Interviewer: The target is a bacterial ACT domain-containing protein: MKSISIISDDRPGVIAEICELLAAKNVNIETIDAETHQNHGIIILTVDKYDEALNALRNSSFQAVSEDVILIRLEDRPGALAQIAKRFKDADINLKSLRIMKRDGSNSIVALSPDKLGKALELVHDIQIK

The starting design is a 94-residue minibinder: SLSAEDKELALNPDGRMELIRRFVERSDTVEDMAYYWEAMMHFLDDPDAEVFFFVNNNGSNVYIFVVKGQKFIIVDSGVEVVIYHDGEYIRVPR

Here is the predicted structure of the unmutated complex.
């Protein structure tokens, strides 16, 4: 469901350290996607216990990004995502994250994490899911 | 939409790294990058394409783009952009 993005040093054993840290808190990693290159490690994971995982990562040296997301429905066409990003920029709302969750050829489900949640909800109220 | 040259690069799996480098060179903003990724994933007609953007703790823009089974990670620090794919990388100065 919610993902956790982790930025780390590019060093041996980073993934094993994350796995051990989460296992110590009885958190199961459902998916993990990682690439490490020279000076950067970027790790995207999902877990069964999001709050426990985030708390464990906060007490560690890892840089974790958590998301409060708005789900919206867009036309699945070139430019639709760019127009939403521009709409937020024009309203002075910074996007902390943007992710396409699902596409079916007609619509896409998009997760947005804005810096101004209340203003963003008003801005996309007509296309918000739920 | 994509130019004819962009489309030629996109159709070749080995050309996609270069195409993304060109997208980076043409883009100043998140919406610019989103435009080019949408154009590429729709041109390739890939229903499984993934787009994920986030800002890390250092303020760098991080983009993860998956298309036709290839994953690209783009990290834009404002000084340079590093593009990762399949254990290799290139640096694009800002």
């Amino acid at each position: 469901m919610k993902s956790i993005s982790i930025i780390s040093d590019d060093r041996p054993g980073v993934i094993a350290e994350i796995c051990e840290l989460l296992a110590a808190k009885n958190v199961n990693i459902e998916t993990i996607d990682a690439e490490t290159h020279q000076n950067h490690g970027i790790i995207i994971l999902t877990v069964d216990k999001y709050d426990e995982a985030l708390n464990a990562l906060r007490n560690s040296s890892f840089q974790a990004v958590s998301e409060d997301v708005i789900l919206i429905r867009l036309e699945d066409r070139p430019g639709a995502l760019a127009q939403i990003a521009k709409r937020f920029k024009d309203a002075d709302i910074n996007l902390k994250s943007l992710r396409i969750m699902k596409r079916d050829g007609s619509n896409s489900i998009v997760a947005l994490s804005p810096d101004k949640l209340g203003k963003a909800l008003e801005l996309v109220h007509d296309i918000q899911i739920k | 939409s994509l130019s004819a040259e962009d489309k030629e690069l996109a159709l070749n799996p080995d050309g996609r790294m270069e195409l993304i480098r060109r997208f980076v060179e043409r883009s100043d903003t998140v919406e610019d990058m989103a435009y080019y990724w949408e154009a590429m994933m729709h041109f390739l007609d890939d229903p499984d394409a993934e787009v994920f953007f986030f800002v890390n703790n250092n303020g760098s823009n991080v983009y993860i783009f998956v298309v036709k089974g290839q994953k690209f990670i783009i990290v834009d620090s404002g000084v340079e952009v590093v593009i990762y794919h399949d254990g290799e990388y290139i640096r694009v100065p800002r």

Where do they meet?

Designer: Binder helix 3 lies against the target's loop from Asp76 to Gly79 and the helix that follows. Binder strand 1 pairs, backbone to backbone, with the target strand from Lys96 to Ile100. These structures and all effects on binding are computed predictions, with nothing measured in a laboratory.

Interviewer: What does Glu88Ile do?

Designer: Binder Glu88, on strand 5, has no lasting contact with the target. The edit is expected to hurt, and the binder can no longer be placed reliably. The contacts do not explain why.

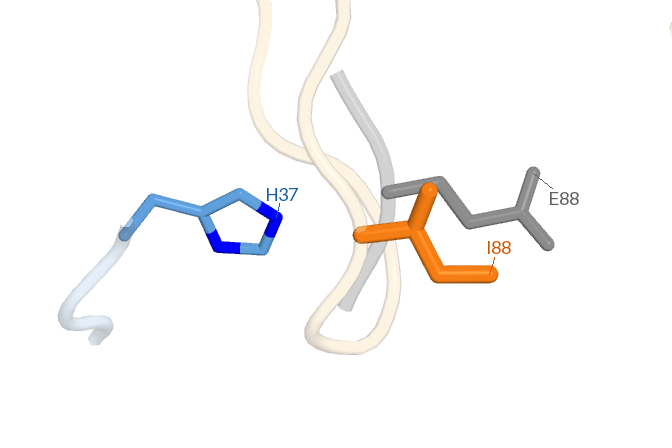
Glu88Ile is overlaid on the earlier pose near target His37, with the old side chain gray, the new one orange and the target blue. Each close-up shows one of several predicted models, with close polar atoms joined by dashes; the text follows the consensus of the predictions, so the two can differ.

Interviewer: And Arg91Val, on the same strand?

Designer: Binder Arg91 also lacks a regular partner on the target. This design underperforms the start in silico, and its binding position is uncertain. Losing a charged residue might affect the binder itself, but the interface offers no explanation.

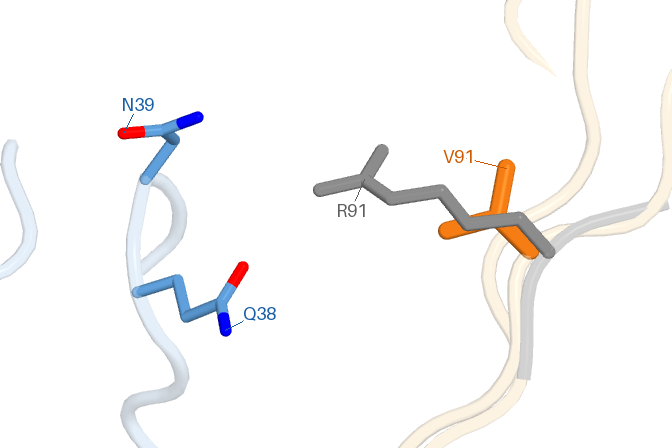
Arg91Val is overlaid on the earlier pose near target Gln38 and Asn39.

Interviewer: What about Phe53Tyr?

Designer: Binder Phe53, on strand 1, rests against target Leu95, Ser97 and Leu98, and its backbone hydrogen-bonds to that of Leu98. Tyrosine is inferior to the start by the score. No dependable complex emerges, so I can only infer that the added hydroxyl is hard to accommodate beside those leucines.

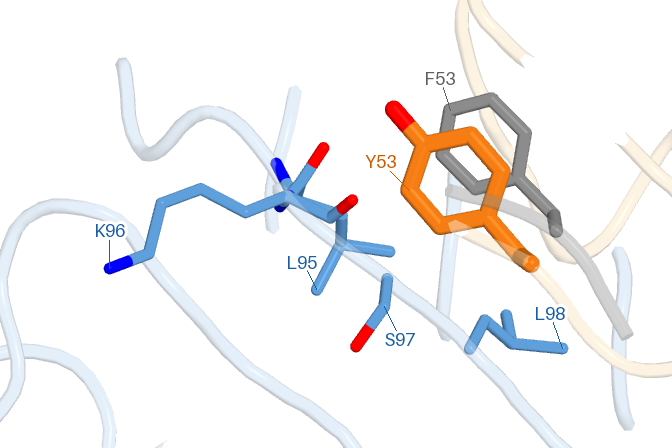
Phe53Tyr is overlaid on the earlier pose beside target Leu95, Lys96, Ser97 and Leu98.

Interviewer: How does Phe53Val compare with the start?

Designer: It replaces the same ring, beside the same target leucines, and is expected to hurt. Again the pose is unresolved. Valine generally suits strands, but it may be too short to fill the space the ring occupies.

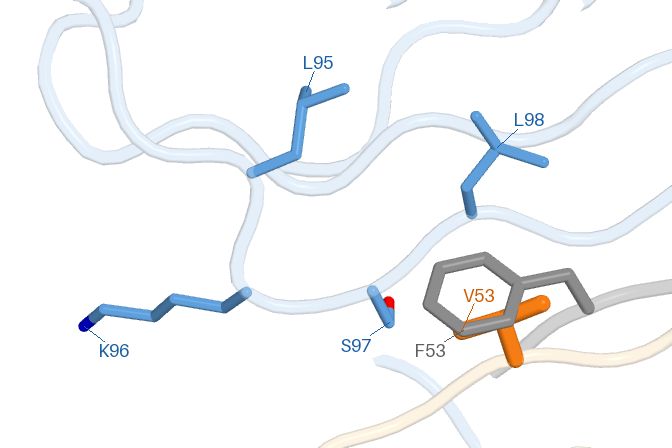
Phe53Val is shown with target Leu95, Lys96, Ser97 and Leu98.

Interviewer: What happens with Asp46Glu?

Designer: Asp46 sits in a binder loop and makes a backbone hydrogen bond to target Arg103. The design underperforms in silico, leaving the start as the incumbent, the design to beat. There is no trustworthy pose to inspect. Since the charge is unchanged, the loop may be sensitive to side-chain length.

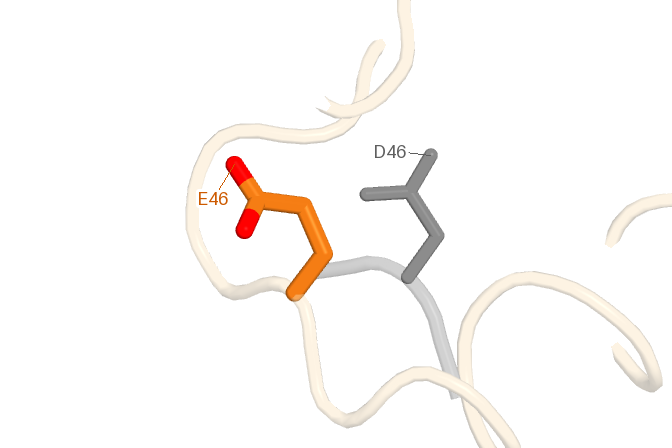
Asp46Glu is shown with no target residue near enough to draw.

Interviewer: And Glu31Ala?

Designer: Binder Glu31, on helix 3, touches target Ala82, Ala85 and Lys86 and forms a salt bridge with Lys89. Alanine is far superior by the score, and this design becomes the incumbent. Ala31 still meets target Ala85 and Lys86, though the salt bridge goes, as does the packing of binder Met41 against target Ile100. A small, helix-favoring residue probably fits this close approach better than a long charged one, and an exposed salt bridge is often worth little.

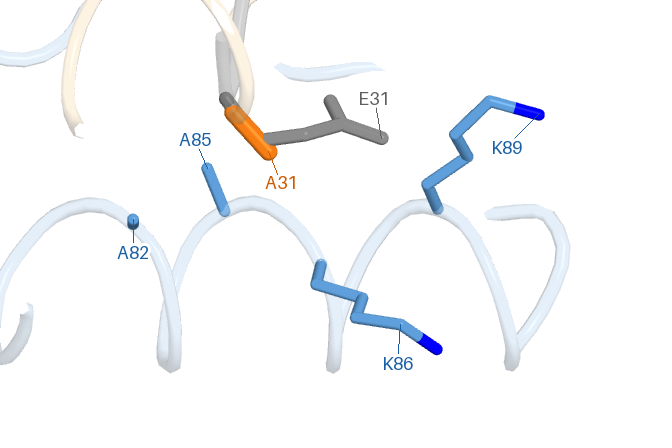
Glu31Ala is shown with target Ala82, Ala85, Lys86 and Lys89.

Interviewer: With Ala31 in place, what does Glu38Val do?

Designer: Binder Glu38, on helix 3, lies against target Pro78 through Leu81 and hydrogen-bonds to the backbone from Gly79 through Ala82. The edit is expected to hurt. Val38 touches only target Arg77 and Pro78. Binder Tyr35 picks up target Pro78, Gly79 and Ala82, while binder Ala34 loses Ala82. The carboxylate likely caps the start of the target helix, where backbone NH groups need acceptors, and valine offers none.

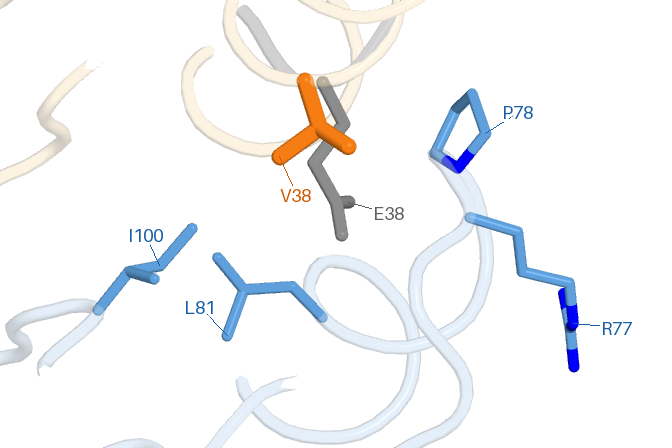
Glu38Val is shown with target Arg77, Pro78, Leu81 and Ile100, the old binder overlaid on the new pose.

Interviewer: What about Ala39Tyr?

Designer: Binder Ala39, also on helix 3, makes no consistent target contact. The design is about level with the incumbent by the score, so it is not kept. Tyr39 reaches target Pro78, and binder Met41 regains target Ile100, but these contacts apparently add little on balance.

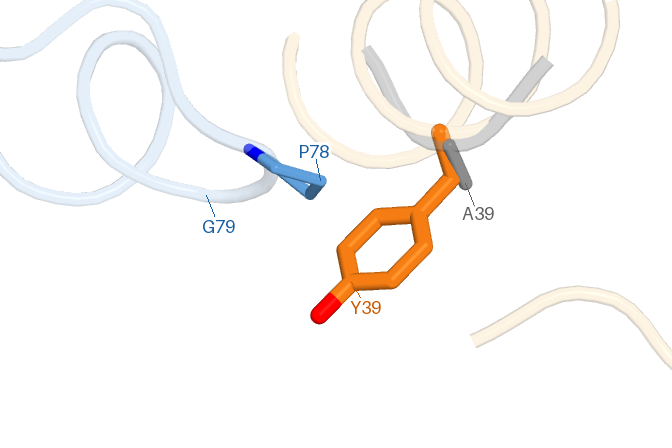
Ala39Tyr is shown with target Pro78 and Gly79.

Interviewer: And Ala39Tyr + Phe52Glu?

Designer: Binder Ala39 has no steady partner, while Phe52, on strand 1, leans on target Arg99. The pair outperforms the incumbent in silico, and both edits carry forward. Tyr39 meets target Pro78, and Glu52 stays against Arg99. Because Ala39Tyr alone is neutral, the gain points to Phe52Glu, at least alongside Tyr39. A negative charge plausibly suits the neighboring arginine, although no salt bridge is predicted.

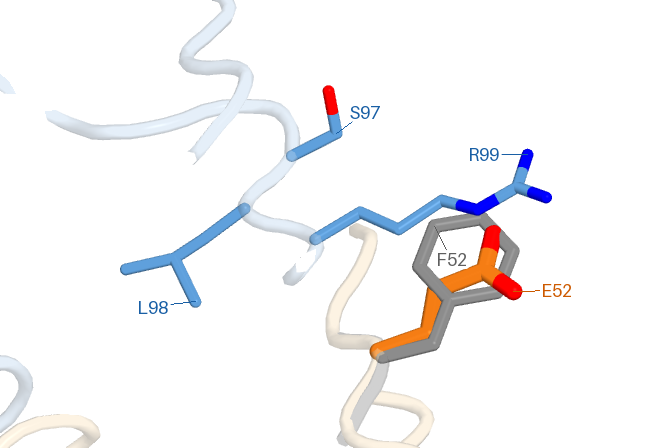
Phe52Glu is shown with target Ser97, Leu98 and Arg99.

Interviewer: How does Ala34Ile fare?

Designer: Binder Ala34, on helix 3, touches target Leu81 and Ala82. The edit is expected to help, and it joins the incumbent. Ile34 keeps those neighbors and extends to target Leu98, while binder Tyr35 settles against Ala82. The larger hydrophobic side chain probably fills space between the target's helix and strand that alanine leaves empty.

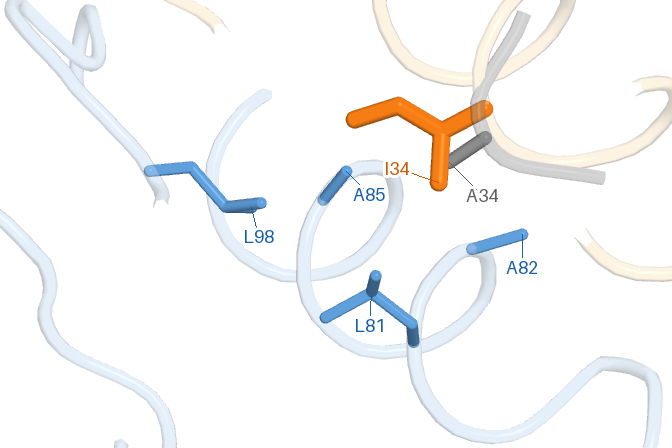
Ala34Ile is shown with target Leu81, Ala82, Ala85 and Leu98.

Interviewer: What comes of Ile34Val + Met41Ile?

Designer: Binder Ile34 spans target Leu81, Ala82 and Leu98, whereas Met41, further along helix 3, only grazes target Ile100 and Arg103. This design is inferior to the incumbent by the score. Val34 falls short of Leu98, Ile41 just brushes Arg103, and binder Val51 loses target Leu81. That fits a need for reach at position 34, though either edit could be responsible.

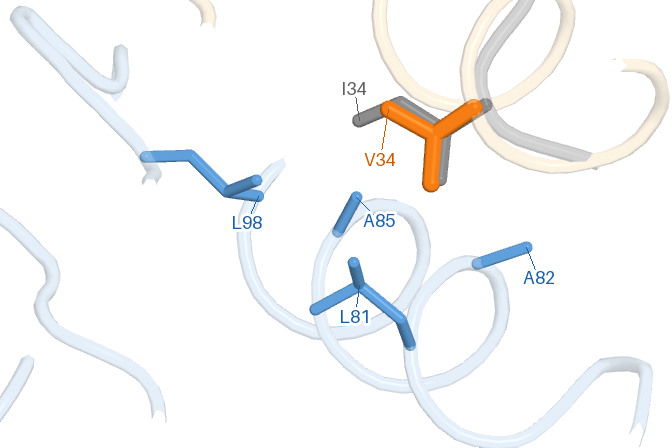
Ile34Val is shown with target Leu81, Ala82, Ala85 and Leu98.

Interviewer: Back in the loop, what does Asp46Val do?

Designer: Binder Asp46 still has its backbone hydrogen bond to target Arg103. Valine is expected to hurt badly. Yet the bond survives, so the contacts do not account for the drop. Considering Asp46Glu too, I suspect the loop needs a side chain that is both short and polar to hold its shape.

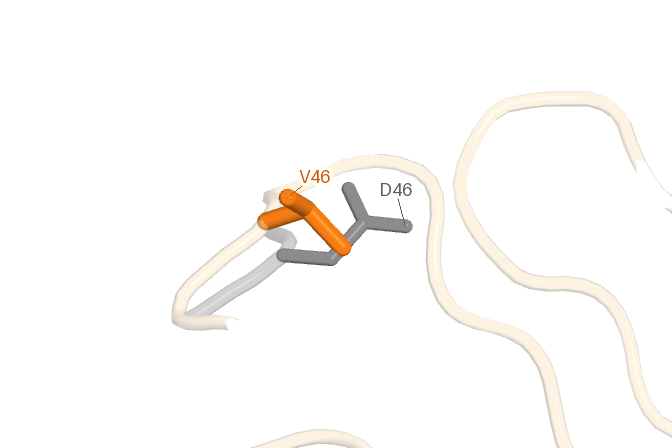
Asp46Val is shown with no target residue within drawing distance.

Interviewer: And Val51Tyr?

Designer: Binder Val51, on strand 1, nestles against target Leu81 and Ile100 and pairs with the Ile100 backbone. The design underperforms the incumbent in silico by a wide margin. Tyr51 keeps the pairing but trades Leu81 for Leu98. Binder Met41 gains target Ile100, but binder Ile34 loses target Ala82 and Leu98, and binder Ala31 loses target Lys86. The ring seems to crowd the space Ile34 uses, disturbing how helix 3 sits.

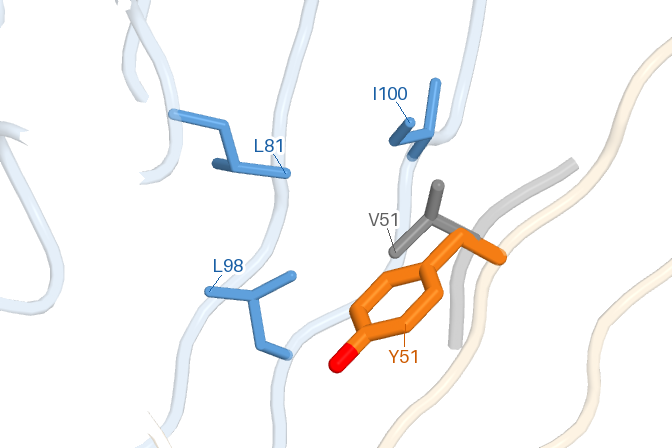
Val51Tyr is shown with target Leu81, Leu98 and Ile100.

Interviewer: What about Phe53Trp?

Designer: In the incumbent, binder Phe53 still contacts target Leu95, Ser97 and Leu98. By the score, tryptophan is inferior. It retains those contacts and the backbone bond and adds target Lys96, while binder Tyr35 loses target Ala82. With tyrosine and valine also falling short, this site appears to favor phenylalanine's particular size and wholly nonpolar ring.

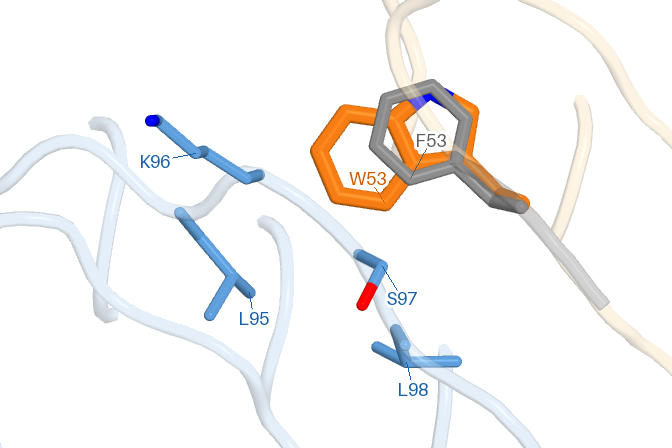
Phe53Trp is shown with target Leu95, Lys96, Ser97 and Leu98.

Interviewer: How does Glu38Ala compare with the incumbent?

Designer: Binder Glu38 touches target Pro78, Gly79 and Leu81 and bonds to the backbone at the start of the target helix. Alanine is expected to hurt greatly. Ala38 touches only Leu81, and those hydrogen bonds vanish. Nearby packing shifts too, with binder Ile34 losing target Ala82 and binder Val51 losing target Leu81. As with valine, the missing helix cap is the likely cause.

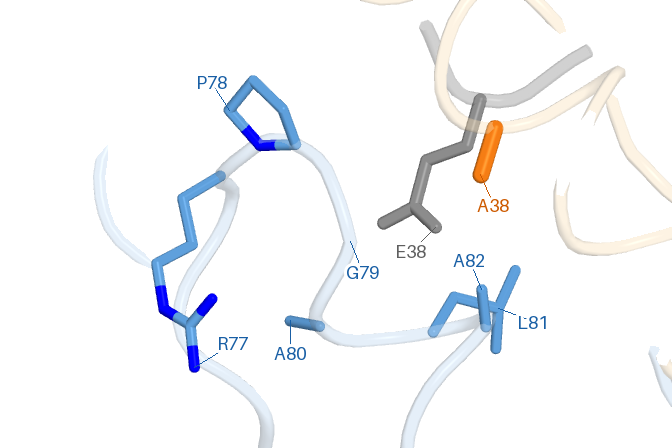
Glu38Ala is shown with target Arg77 through Ala82.

Interviewer: What happens with His42Lys + Glu52Gln?

Designer: Binder His42, on helix 3, hydrogen-bonds to target Asp76 and lies along Asp76, Arg77 and Pro78. Binder Glu52 rests on target Arg99. Together the edits underperform the incumbent in silico. Lys42 retains only Pro78, Gln52 stays on Arg99, and binder Tyr35 loses target Ala82. The cost could come from the lost hydrogen bond, the lost negative charge or both.

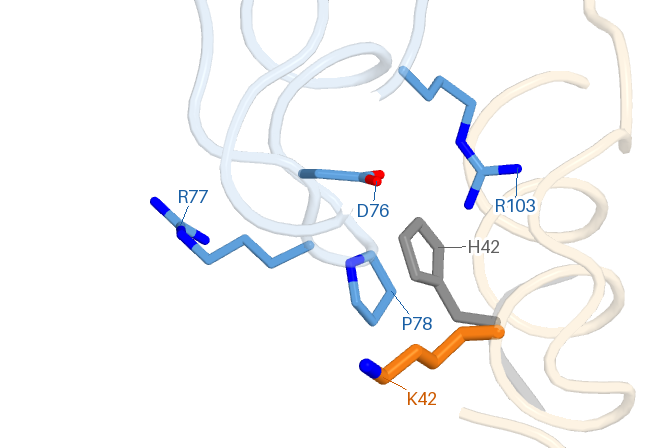
His42Lys is shown with target Asp76, Arg77, Pro78 and Arg103.

Interviewer: And Ala31Leu + Val51Trp?

Designer: Binder Ala31 touches target Ala85 and Lys86, and binder Val51 touches target Leu81 and Ile100. The design is far inferior to the incumbent by the score. Leu31 adds target Ala82 and Lys89, while Trp51 trades Leu81 for Leu98. Binder Ile34 and Phe53 both lose that leucine, and binder Thr29 loses Lys89. The resemblance to Val51Tyr suggests crowding at position 51, but the share due to Leu31 is unknown.

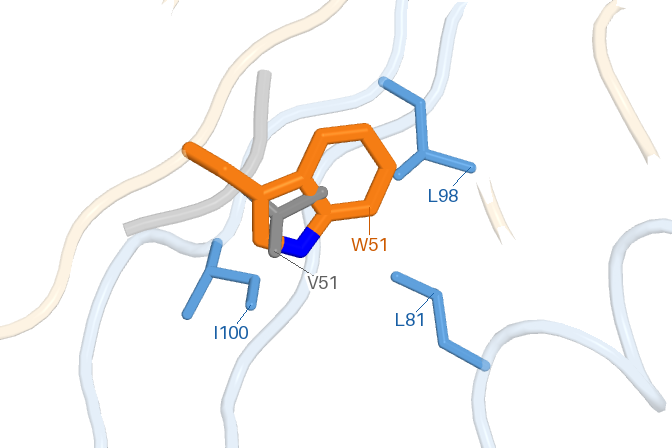
Val51Trp is shown with target Leu81, Leu98 and Ile100.

Interviewer: Which design ranks highest overall?

Designer: The one carrying Glu31Ala + Ala34Ile + Ala39Tyr + Phe52Glu. It far outperforms the start in silico, and its interface is predicted with confidence. Its sequence is: SLSAEDKELALNPDGRMELIRRFVERSDTVADMIYYWEYMMHFLDDPDAEVEFFVNNNGSNVYIFVVKGQKFIIVDSGVEVVIYHDGEYIRVPR

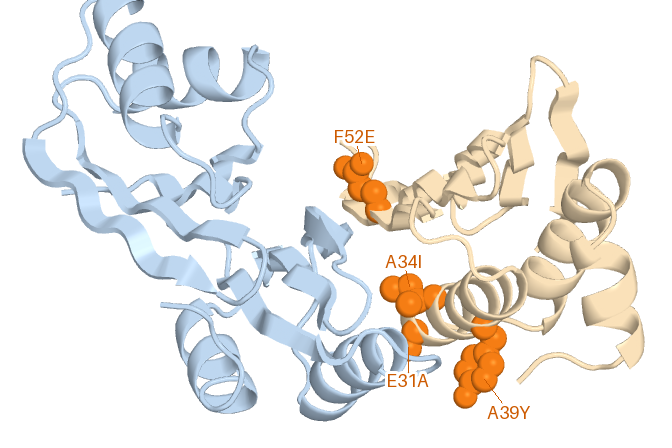
The whole complex shows the target in pale blue and the binder in pale orange, with side chains that differ from the start as orange spheres.

Interviewer: So what does this target want from a binder?

Designer: On binder helix 3, the predictions favor a small alanine at 31 against the target helix, an isoleucine at 34 reaching target Leu81 and Leu98, and a glutamate at 38 bonding to the target backbone from Gly79 to Ala82. Histidine at 42, facing target Asp76, looks worth keeping, though that evidence comes from a paired edit. Tyrosine at 39 is tolerated.

On binder strand 1, they favor backbone pairing with target Lys96, Leu98 and Ile100, with a compact valine at 51, phenylalanine at 53 and probably an acidic residue at 52 beside target Arg99. In the binder loop, they favor aspartate at 46.

They argue against large aromatics at binder position 51, removing the carboxylate at 38, and hydrophobic replacements for binder Glu88 and Arg91. Extra bulk is expected to pay where it fills a gap, and to cost where it displaces a neighbor that already fits.